User: The target is molybdenum cofactor biosynthesis protein MoaD from Actinomycetes: MSLTINYYAAAKASVGQDSQELDFEALPRDGDGRVTRGAVENALIAAHPTAPAGEQPLAEVLERCSFLLDGQACPEPETEIPDGSALDVLPPFAGG

The starting design is a 64-residue minibinder: MSQAEREERVFEEMAPIYRELRRRYGRAVLRSVRAIALEEFRNGLSPEYARRLLRLIRELEEMP

Where do they meet?

Reply: The binder's three helices cover target strands bearing Tyr8, Leu68, Asp88 and Leu90, the loop from Asp70 to Ala73, and the tail around Phe93. All structures and binding outcomes here are computational estimates, and none has been measured.

User: Binder Arg24, in helix 1, hydrogen-bonds to target Tyr8 and forms a salt bridge with Asp88. Which should bind more tightly, the R24P mutant or the starting design?

Reply: The starting design is predicted to, by a wide margin, so it is the incumbent, the best so far. The mutant cannot be placed reliably on the target. Proline can make neither polar interaction and probably distorts the helix too.

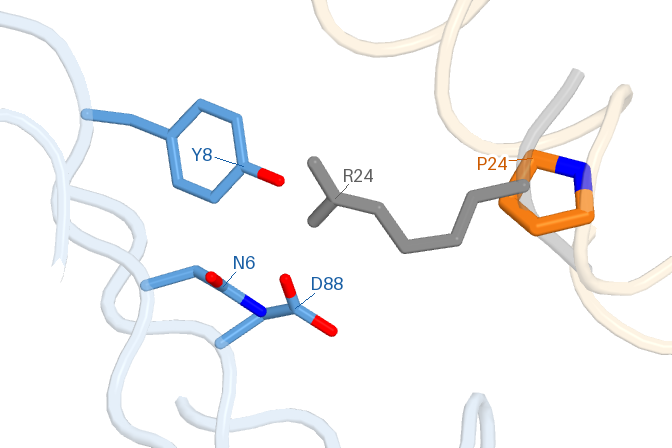
R24P near target Asn6, Tyr8 and Asp88, with the old side chain gray, the new one orange and target residues blue. Only one of the repeated predictions is pictured each time, with dashes for its possible hydrogen bonds; some don't hold up in repeat predictions, and the text doesn't count them.

User: Binder Val33, in helix 2, only grazes target Phe93. Would binding be better or worse after V33L?

Reply: Better, by prediction, and this mutant becomes the incumbent. Leucine brushes target Leu68 and Leu90. Binder Val10 gains contact with target Phe93 and binder Ile36 with Leu68, though other packing on Pro91 and Phe93 is lost. The longer side chain may fill space over the hydrophobic strands.

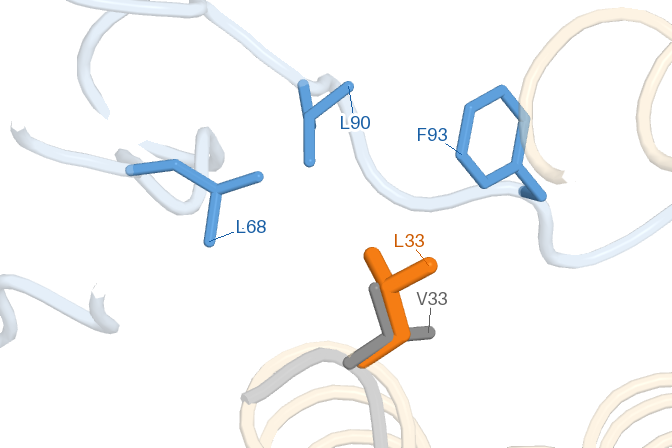
V33L with target Leu68, Leu90 and Phe93.

User: Binder Val29, in helix 2, rests against target Gly71. How does V29P alter the interaction?

Reply: The predicted interaction is diminished. Proline touches target Leu68 instead, while binder Ser32 loses its hydrogen bond to target Gly71 and its contact with Gln72. Binder Tyr25 also stops packing against target Asp88. Proline probably shifts how the helix meets the loop.

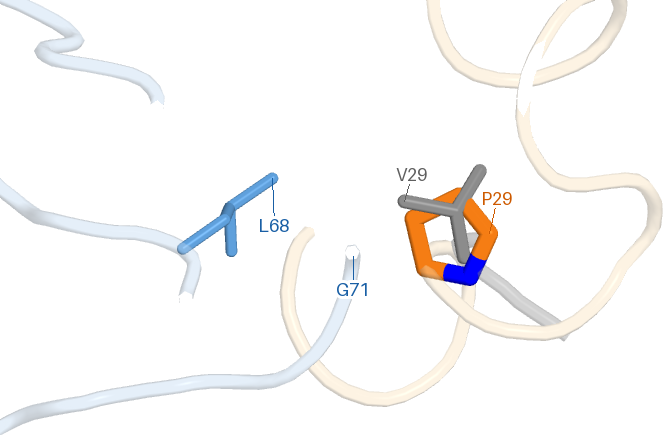
V29P with target Leu68 and Gly71.

User: Binder Ile17, in helix 1, lies against target Tyr8. Is I17F a good or bad idea for binding?

Reply: A bad idea, as predicted binding drops. Phenylalanine keeps target Tyr8 and adds Ala9, so the contacts alone do not explain the loss. A rigid ring may fit less comfortably here than isoleucine.

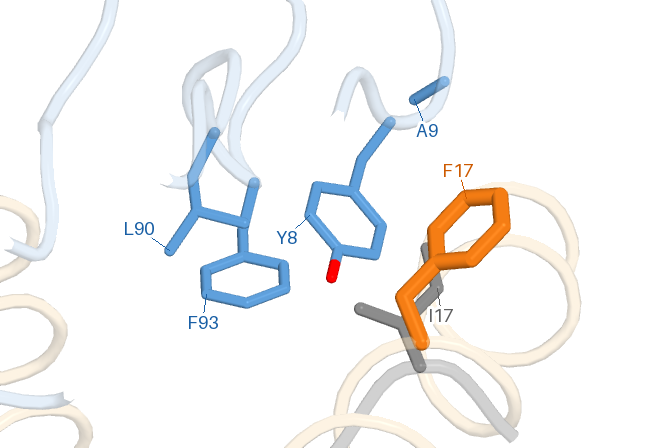
I17F with target Tyr8, Ala9, Leu90 and Phe93.

User: Binder Leu21, in helix 1, sits on target Leu68 and Leu90. Is complex formation favoured or disfavoured by L21A?

Reply: Strongly disfavoured in the prediction. Alanine makes no lasting contact with the target. Its methyl group is probably too short to cover the two leucines, giving up the benefit of burying them away from water.

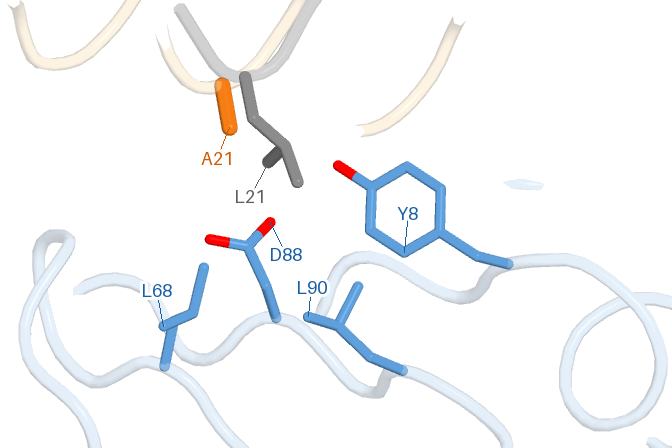
L21A with target Tyr8, Leu68, Asp88 and Leu90.

User: Return to binder Ile17, beside target Tyr8. Which binds more tightly, the I17W mutant or the incumbent?

Reply: The incumbent is expected to. Tryptophan touches target Leu90 as well as Tyr8, but as with phenylalanine, the extra reach does not pay. Aromatic bulk may keep helix 1 from settling well.

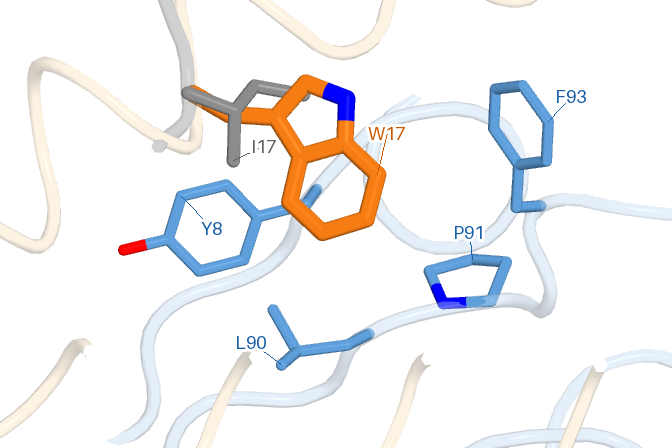
I17W with target Tyr8, Leu90, Pro91 and Phe93.

User: Binder Ser32, in helix 2, hydrogen-bonds to the backbone of target Gly71 and Ala73 and touches Gln72. Would binding be better or worse with S32L plus I17Y, at the position facing target Tyr8?

Reply: Far worse, by prediction, with no dependable bound arrangement. Leucine lacks serine's hydrogen-bonding hydroxyl, and tyrosine puts another ring at position 17. Either could hurt, and their effects cannot be separated.

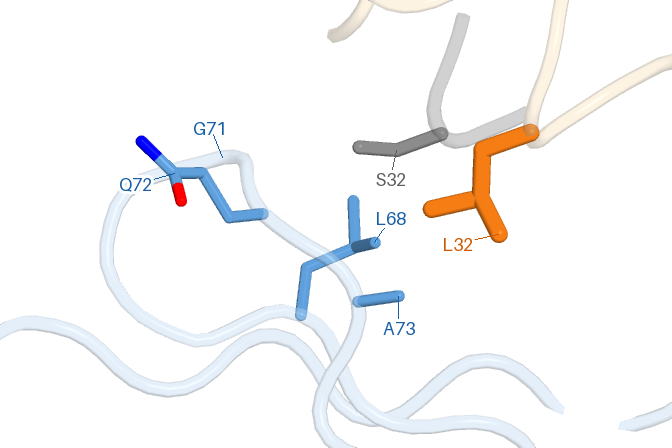
S32L with target Leu68, Gly71, Gln72 and Ala73.

User: Binder Met14, in helix 1, leans on target Phe93. What does M14F do to the interaction?

Reply: It leaves predicted binding about the same, and the incumbent stays. Phenylalanine contacts target Pro92 as well as Phe93. One hydrophobic side chain seems to cover this part of the tail about as well as the other.

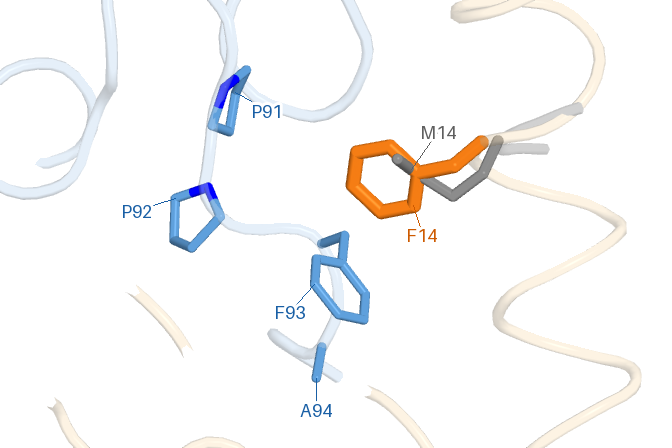
M14F with target Pro91, Pro92, Phe93 and Ala94.

User: Binder Arg6, in helix 1, skims target Gly96, and binder Val29 meets target Gly71. R6K with V29A: good idea or bad?

Reply: Bad, since computed affinity falls. The lysine has no persistent target contact. The alanine still touches target Gly71, but binder Ser32 loses its hydrogen bond there, and binder Ile36 leaves target Leu68. A smaller residue 29 may support the loop less well, though neither replacement is isolated.

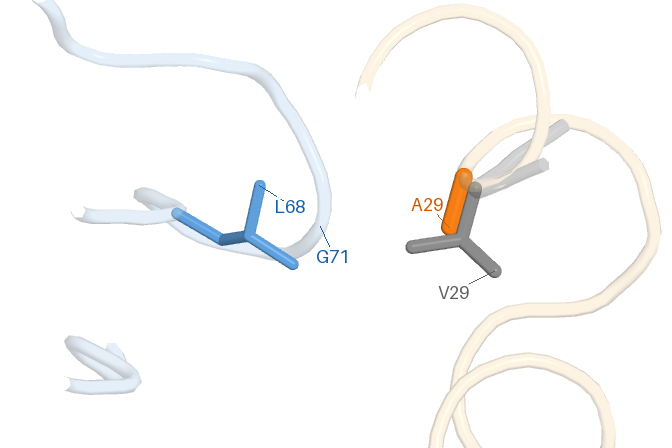
V29A with target Leu68 and Gly71.

User: In the incumbent, binder Tyr18 in helix 1 has no stable contact with the target. Does Y18L favour or disfavour the complex?

Reply: It is predicted to favour it, and Y18L joins V33L in the incumbent. Leucine packs against target Phe93. Binder Val10, Ile17 and Leu33 gain packing on target Gly95, Pro91 and Leu68 respectively, while binder Ile36 loses Leu68. The smaller, nonpolar side chain probably lets the target's ring nestle between the helices.

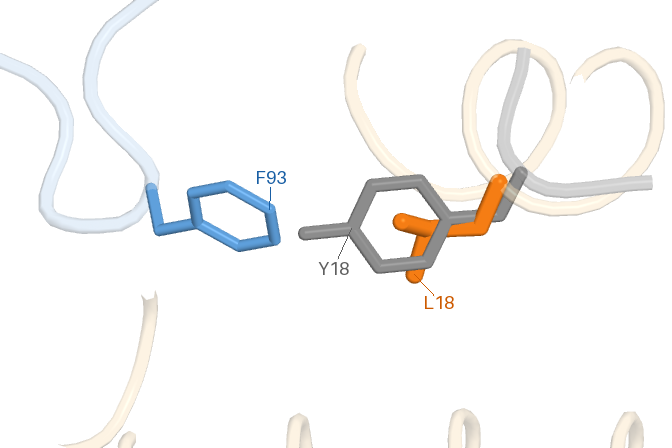
Y18L with target Phe93.

User: Binder Ser32 now hydrogen-bonds to the backbone of target Gly71 and touches Gln72. Which binds more tightly, S32E or the incumbent?

Reply: Neither; they look equivalent in the prediction, so serine stays. Glutamate keeps the contact with target Gln72 and bonds to the backbone of Ala73 instead. One polar link to the loop apparently substitutes for another.

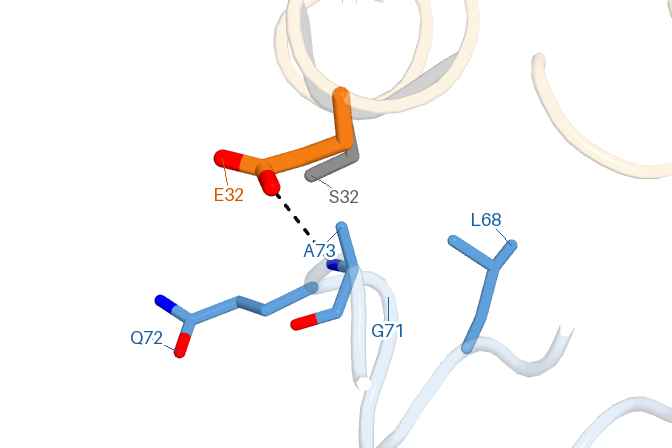
S32E with target Leu68, Gly71, Gln72 and Ala73.

User: Binder Leu21 covers target Leu68, Asp88 and Leu90. Binder Glu40, in helix 2, lies against target Pro92 and Phe93 and hydrogen-bonds to Ser66 and the backbone of Phe93 and Ala94. Is binding better or worse after L21Y with E40V?

Reply: Much worse, as modelled, and no convincing complex emerges. Tyrosine may crowd the strands, while valine cannot make glutamate's hydrogen bonds. How much each contributes is unclear.

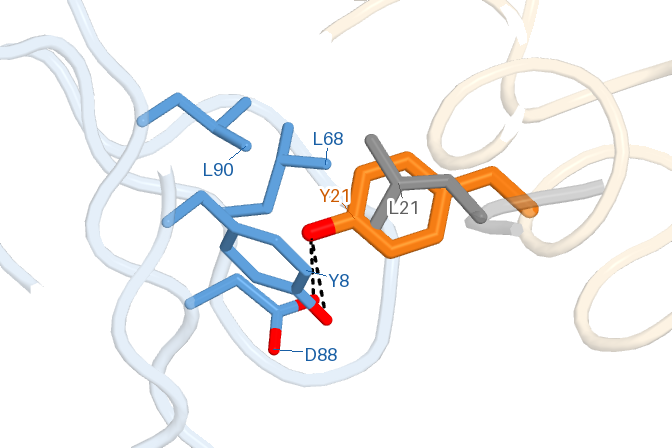
L21Y with target Tyr8, Leu68, Asp88 and Leu90.

User: With binder Leu21 on that same patch and binder Val29 on target Gly71, how does L21H plus V29E alter the interaction?

Reply: The predicted interaction is greatly diminished, and the binder's position becomes uncertain. Both replacements put polar groups where nonpolar ones were packed, so the cost of shedding water could count against either.

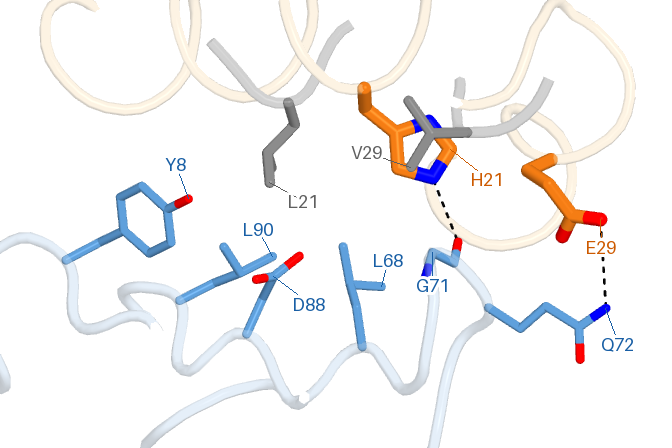
L21H and V29E with target Tyr8, Leu68, Gly71, Gln72, Asp88 and Leu90.

User: Binder Val10, in helix 1, contacts target Gly95, and binder Leu53, in helix 3, contacts target Phe93. Is V10A with L53M a good or bad idea?

Reply: A good one: predicted affinity rises, and both pass into the incumbent. Alanine lightly touches target Phe93, Ala94 and Gly95. Methionine keeps the contact with Phe93, which binder Phe41 now reaches too. Alanine may give the tail room and flexible methionine may adapt to the ring, but the credit belongs to the pair.

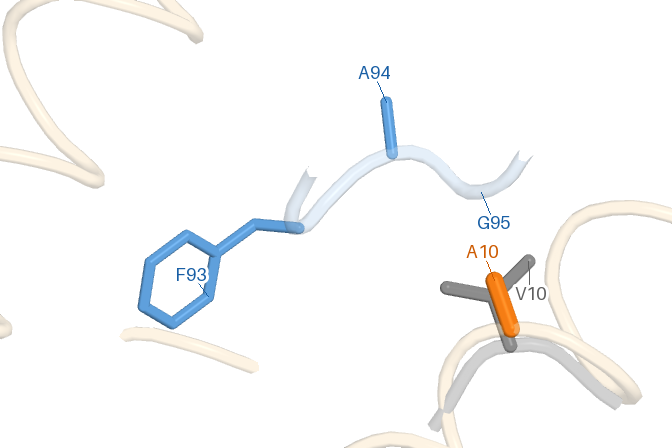
V10A with target Phe93, Ala94 and Gly95.

User: Binder Tyr25, in helix 1, lies against target Asp70, Gly71 and Asp88, hydrogen-bonding to the last. Binder Leu33 touches target Leu68 and Phe93. Is complex formation favoured by Y25L with L33F, or disfavoured?

Reply: Disfavoured, the predictions say. Binder Leu25 only brushes target Gly71 and Asp88, and binder Phe33 keeps target Phe93 but not Leu68. Binder Ser32 gains a bond to the backbone of target Ala73, yet binder Leu21 comes off target Leu68 and Asp88. The missing tyrosine hydroxyl, crowding by the new ring, or both could be responsible.

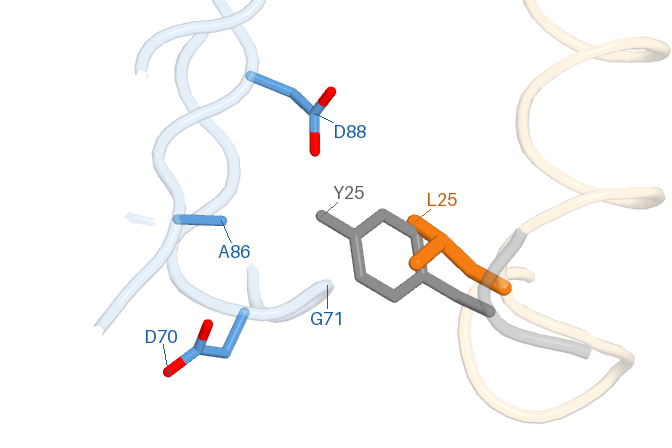
Y25L with target Asp70, Gly71, Ala86 and Asp88.

User: Binder Leu21 sits on target Leu68, Asp88 and Leu90, while binder Glu40 touches target Pro92 and bonds to the backbone of Phe93 and Ala94. Which binds more tightly, L21F with E40V or the incumbent?

Reply: The incumbent, by a large predicted margin. Phenylalanine keeps leucine's partners and adds target Tyr8. Valine touches target Phe93 and Ala94 without hydrogen-bonding to them. Losing those bonds is a plausible cause, but strain from the larger ring cannot be excluded.

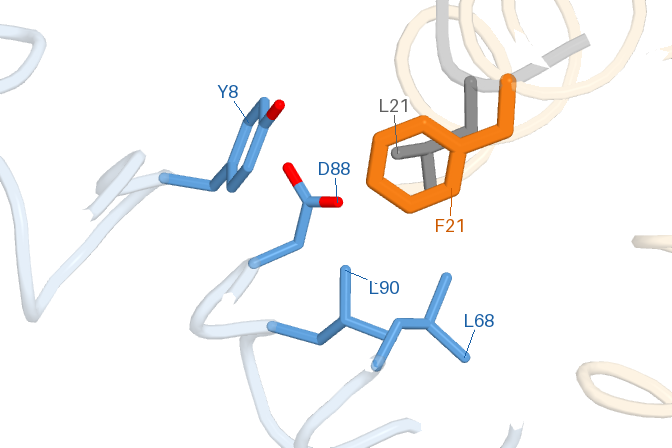
L21F with target Tyr8, Leu68, Asp88 and Leu90.

User: Binder Tyr25 still touches target Asp70 and Gly71 and bonds to Asp88. Would binding be better or worse after Y25R?

Reply: Neither; it is expected to be similar, and tyrosine stays. The new arginine forms a salt bridge with target Asp88, while binder Arg24 loses its own and hydrogen-bonds to target Asn6. The bridge changes hands, which probably explains the lack of gain.

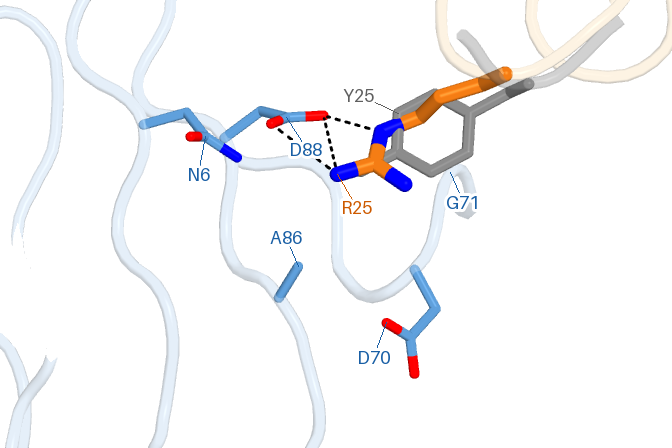
Y25R with target Asn6, Asp70, Gly71, Ala86 and Asp88.

User: Binder Val29 rests on target Gly71. How does V29E alone change the interaction?

Reply: It sharply weakens predicted binding. Glutamate still touches target Gly71 and hydrogen-bonds to Gln72, but binder Ser32 switches its backbone bond from target Gly71 to Ala73, and binder Leu21 loses target Asp88. A negative charge near target Asp70 and Asp88 may cost much more than the new bond returns.

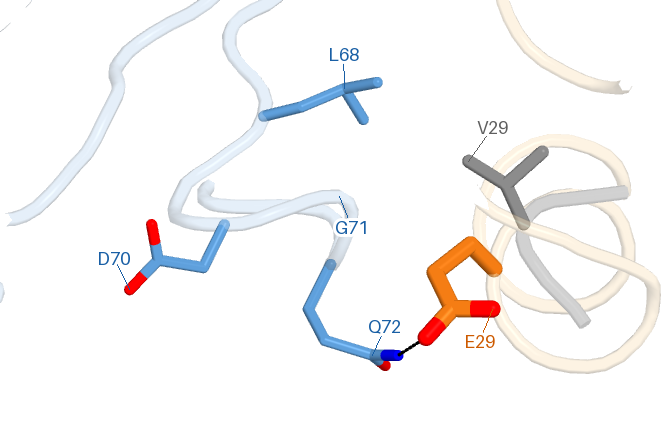
V29E with target Leu68, Asp70, Gly71 and Gln72.

User: Binder Met14 now contacts target Pro91 and Phe93. M14W: good idea or bad?

Reply: Neither, really. Predicted binding holds steady, and methionine stays. Tryptophan spans target Leu90 through Phe93 and hydrogen-bonds to the backbone of Pro92. However, binder Leu18 loses target Phe93 and binder Leu21 loses target Asp88, so gains and losses may cancel.

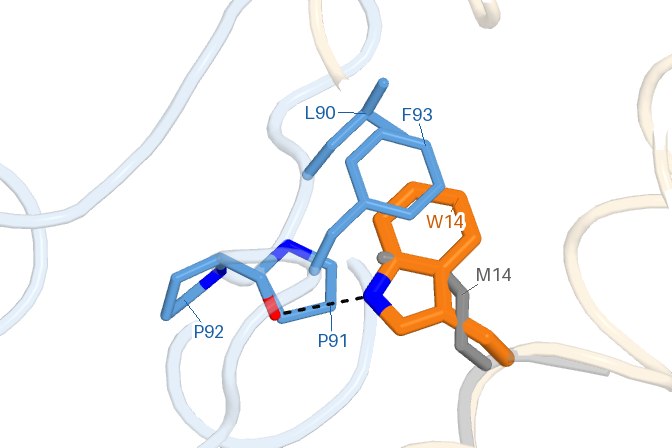
M14W with target Leu90, Pro91, Pro92 and Phe93.

User: Which design comes out best overall?

Reply: The one carrying V10A, Y18L, V33L and L53M. It is predicted to bind far better than the start, with a confidently modelled interface. Its sequence is: MSQAEREERAFEEMAPILRELRRRYGRAVLRSLRAIALEEFRNGLSPEYARRMLRLIRELEEMP

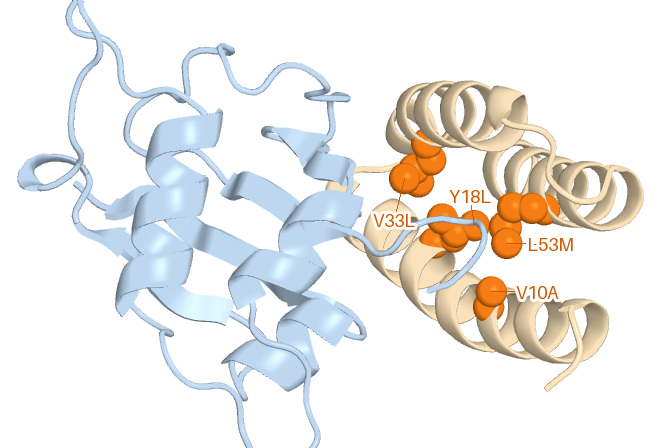
The final complex, with the target pale blue, the binder pale orange and the side chains that differ from the start as orange spheres.

User: What does this target want from a binder?

Reply: The predictions favour a fitted hydrophobic pocket around target Phe93, lined by binder Met14, Leu18, Leu33, Ile36, Ala37, Phe41, Tyr49, Met53 and Ile57. Leucine is preferred to tyrosine at 18 and to valine at 33, and Ala10 with Met53 is favoured as a pair. Position 14 accepts aromatic rings without benefit.

Over the target's strands, they favour aliphatic binder residues: Ile17 against target Tyr8, and Leu21 on target Leu68 and Leu90. Beside target Gly71, compact, uncharged valine fares best among the residues tried at binder position 29.

Polar contacts border this core. Binder Arg24 and a tyrosine or arginine at 25 engage the area around target Asp88, while serine or glutamate at 32 bonds to the target loop's backbone. Binder Glu40 and Tyr49 bond to the tail's backbone, although neither is tested alone.

The predictions argue against proline at binder positions 24 and 29, aromatic rings at 17, alanine at 21 and negative charge at 29. Rings at 21 and valine at 40 also fare badly, though only paired replacements support that. Added contacts alone do not ensure better predicted binding, so judge each replacement by what its neighbours keep as well.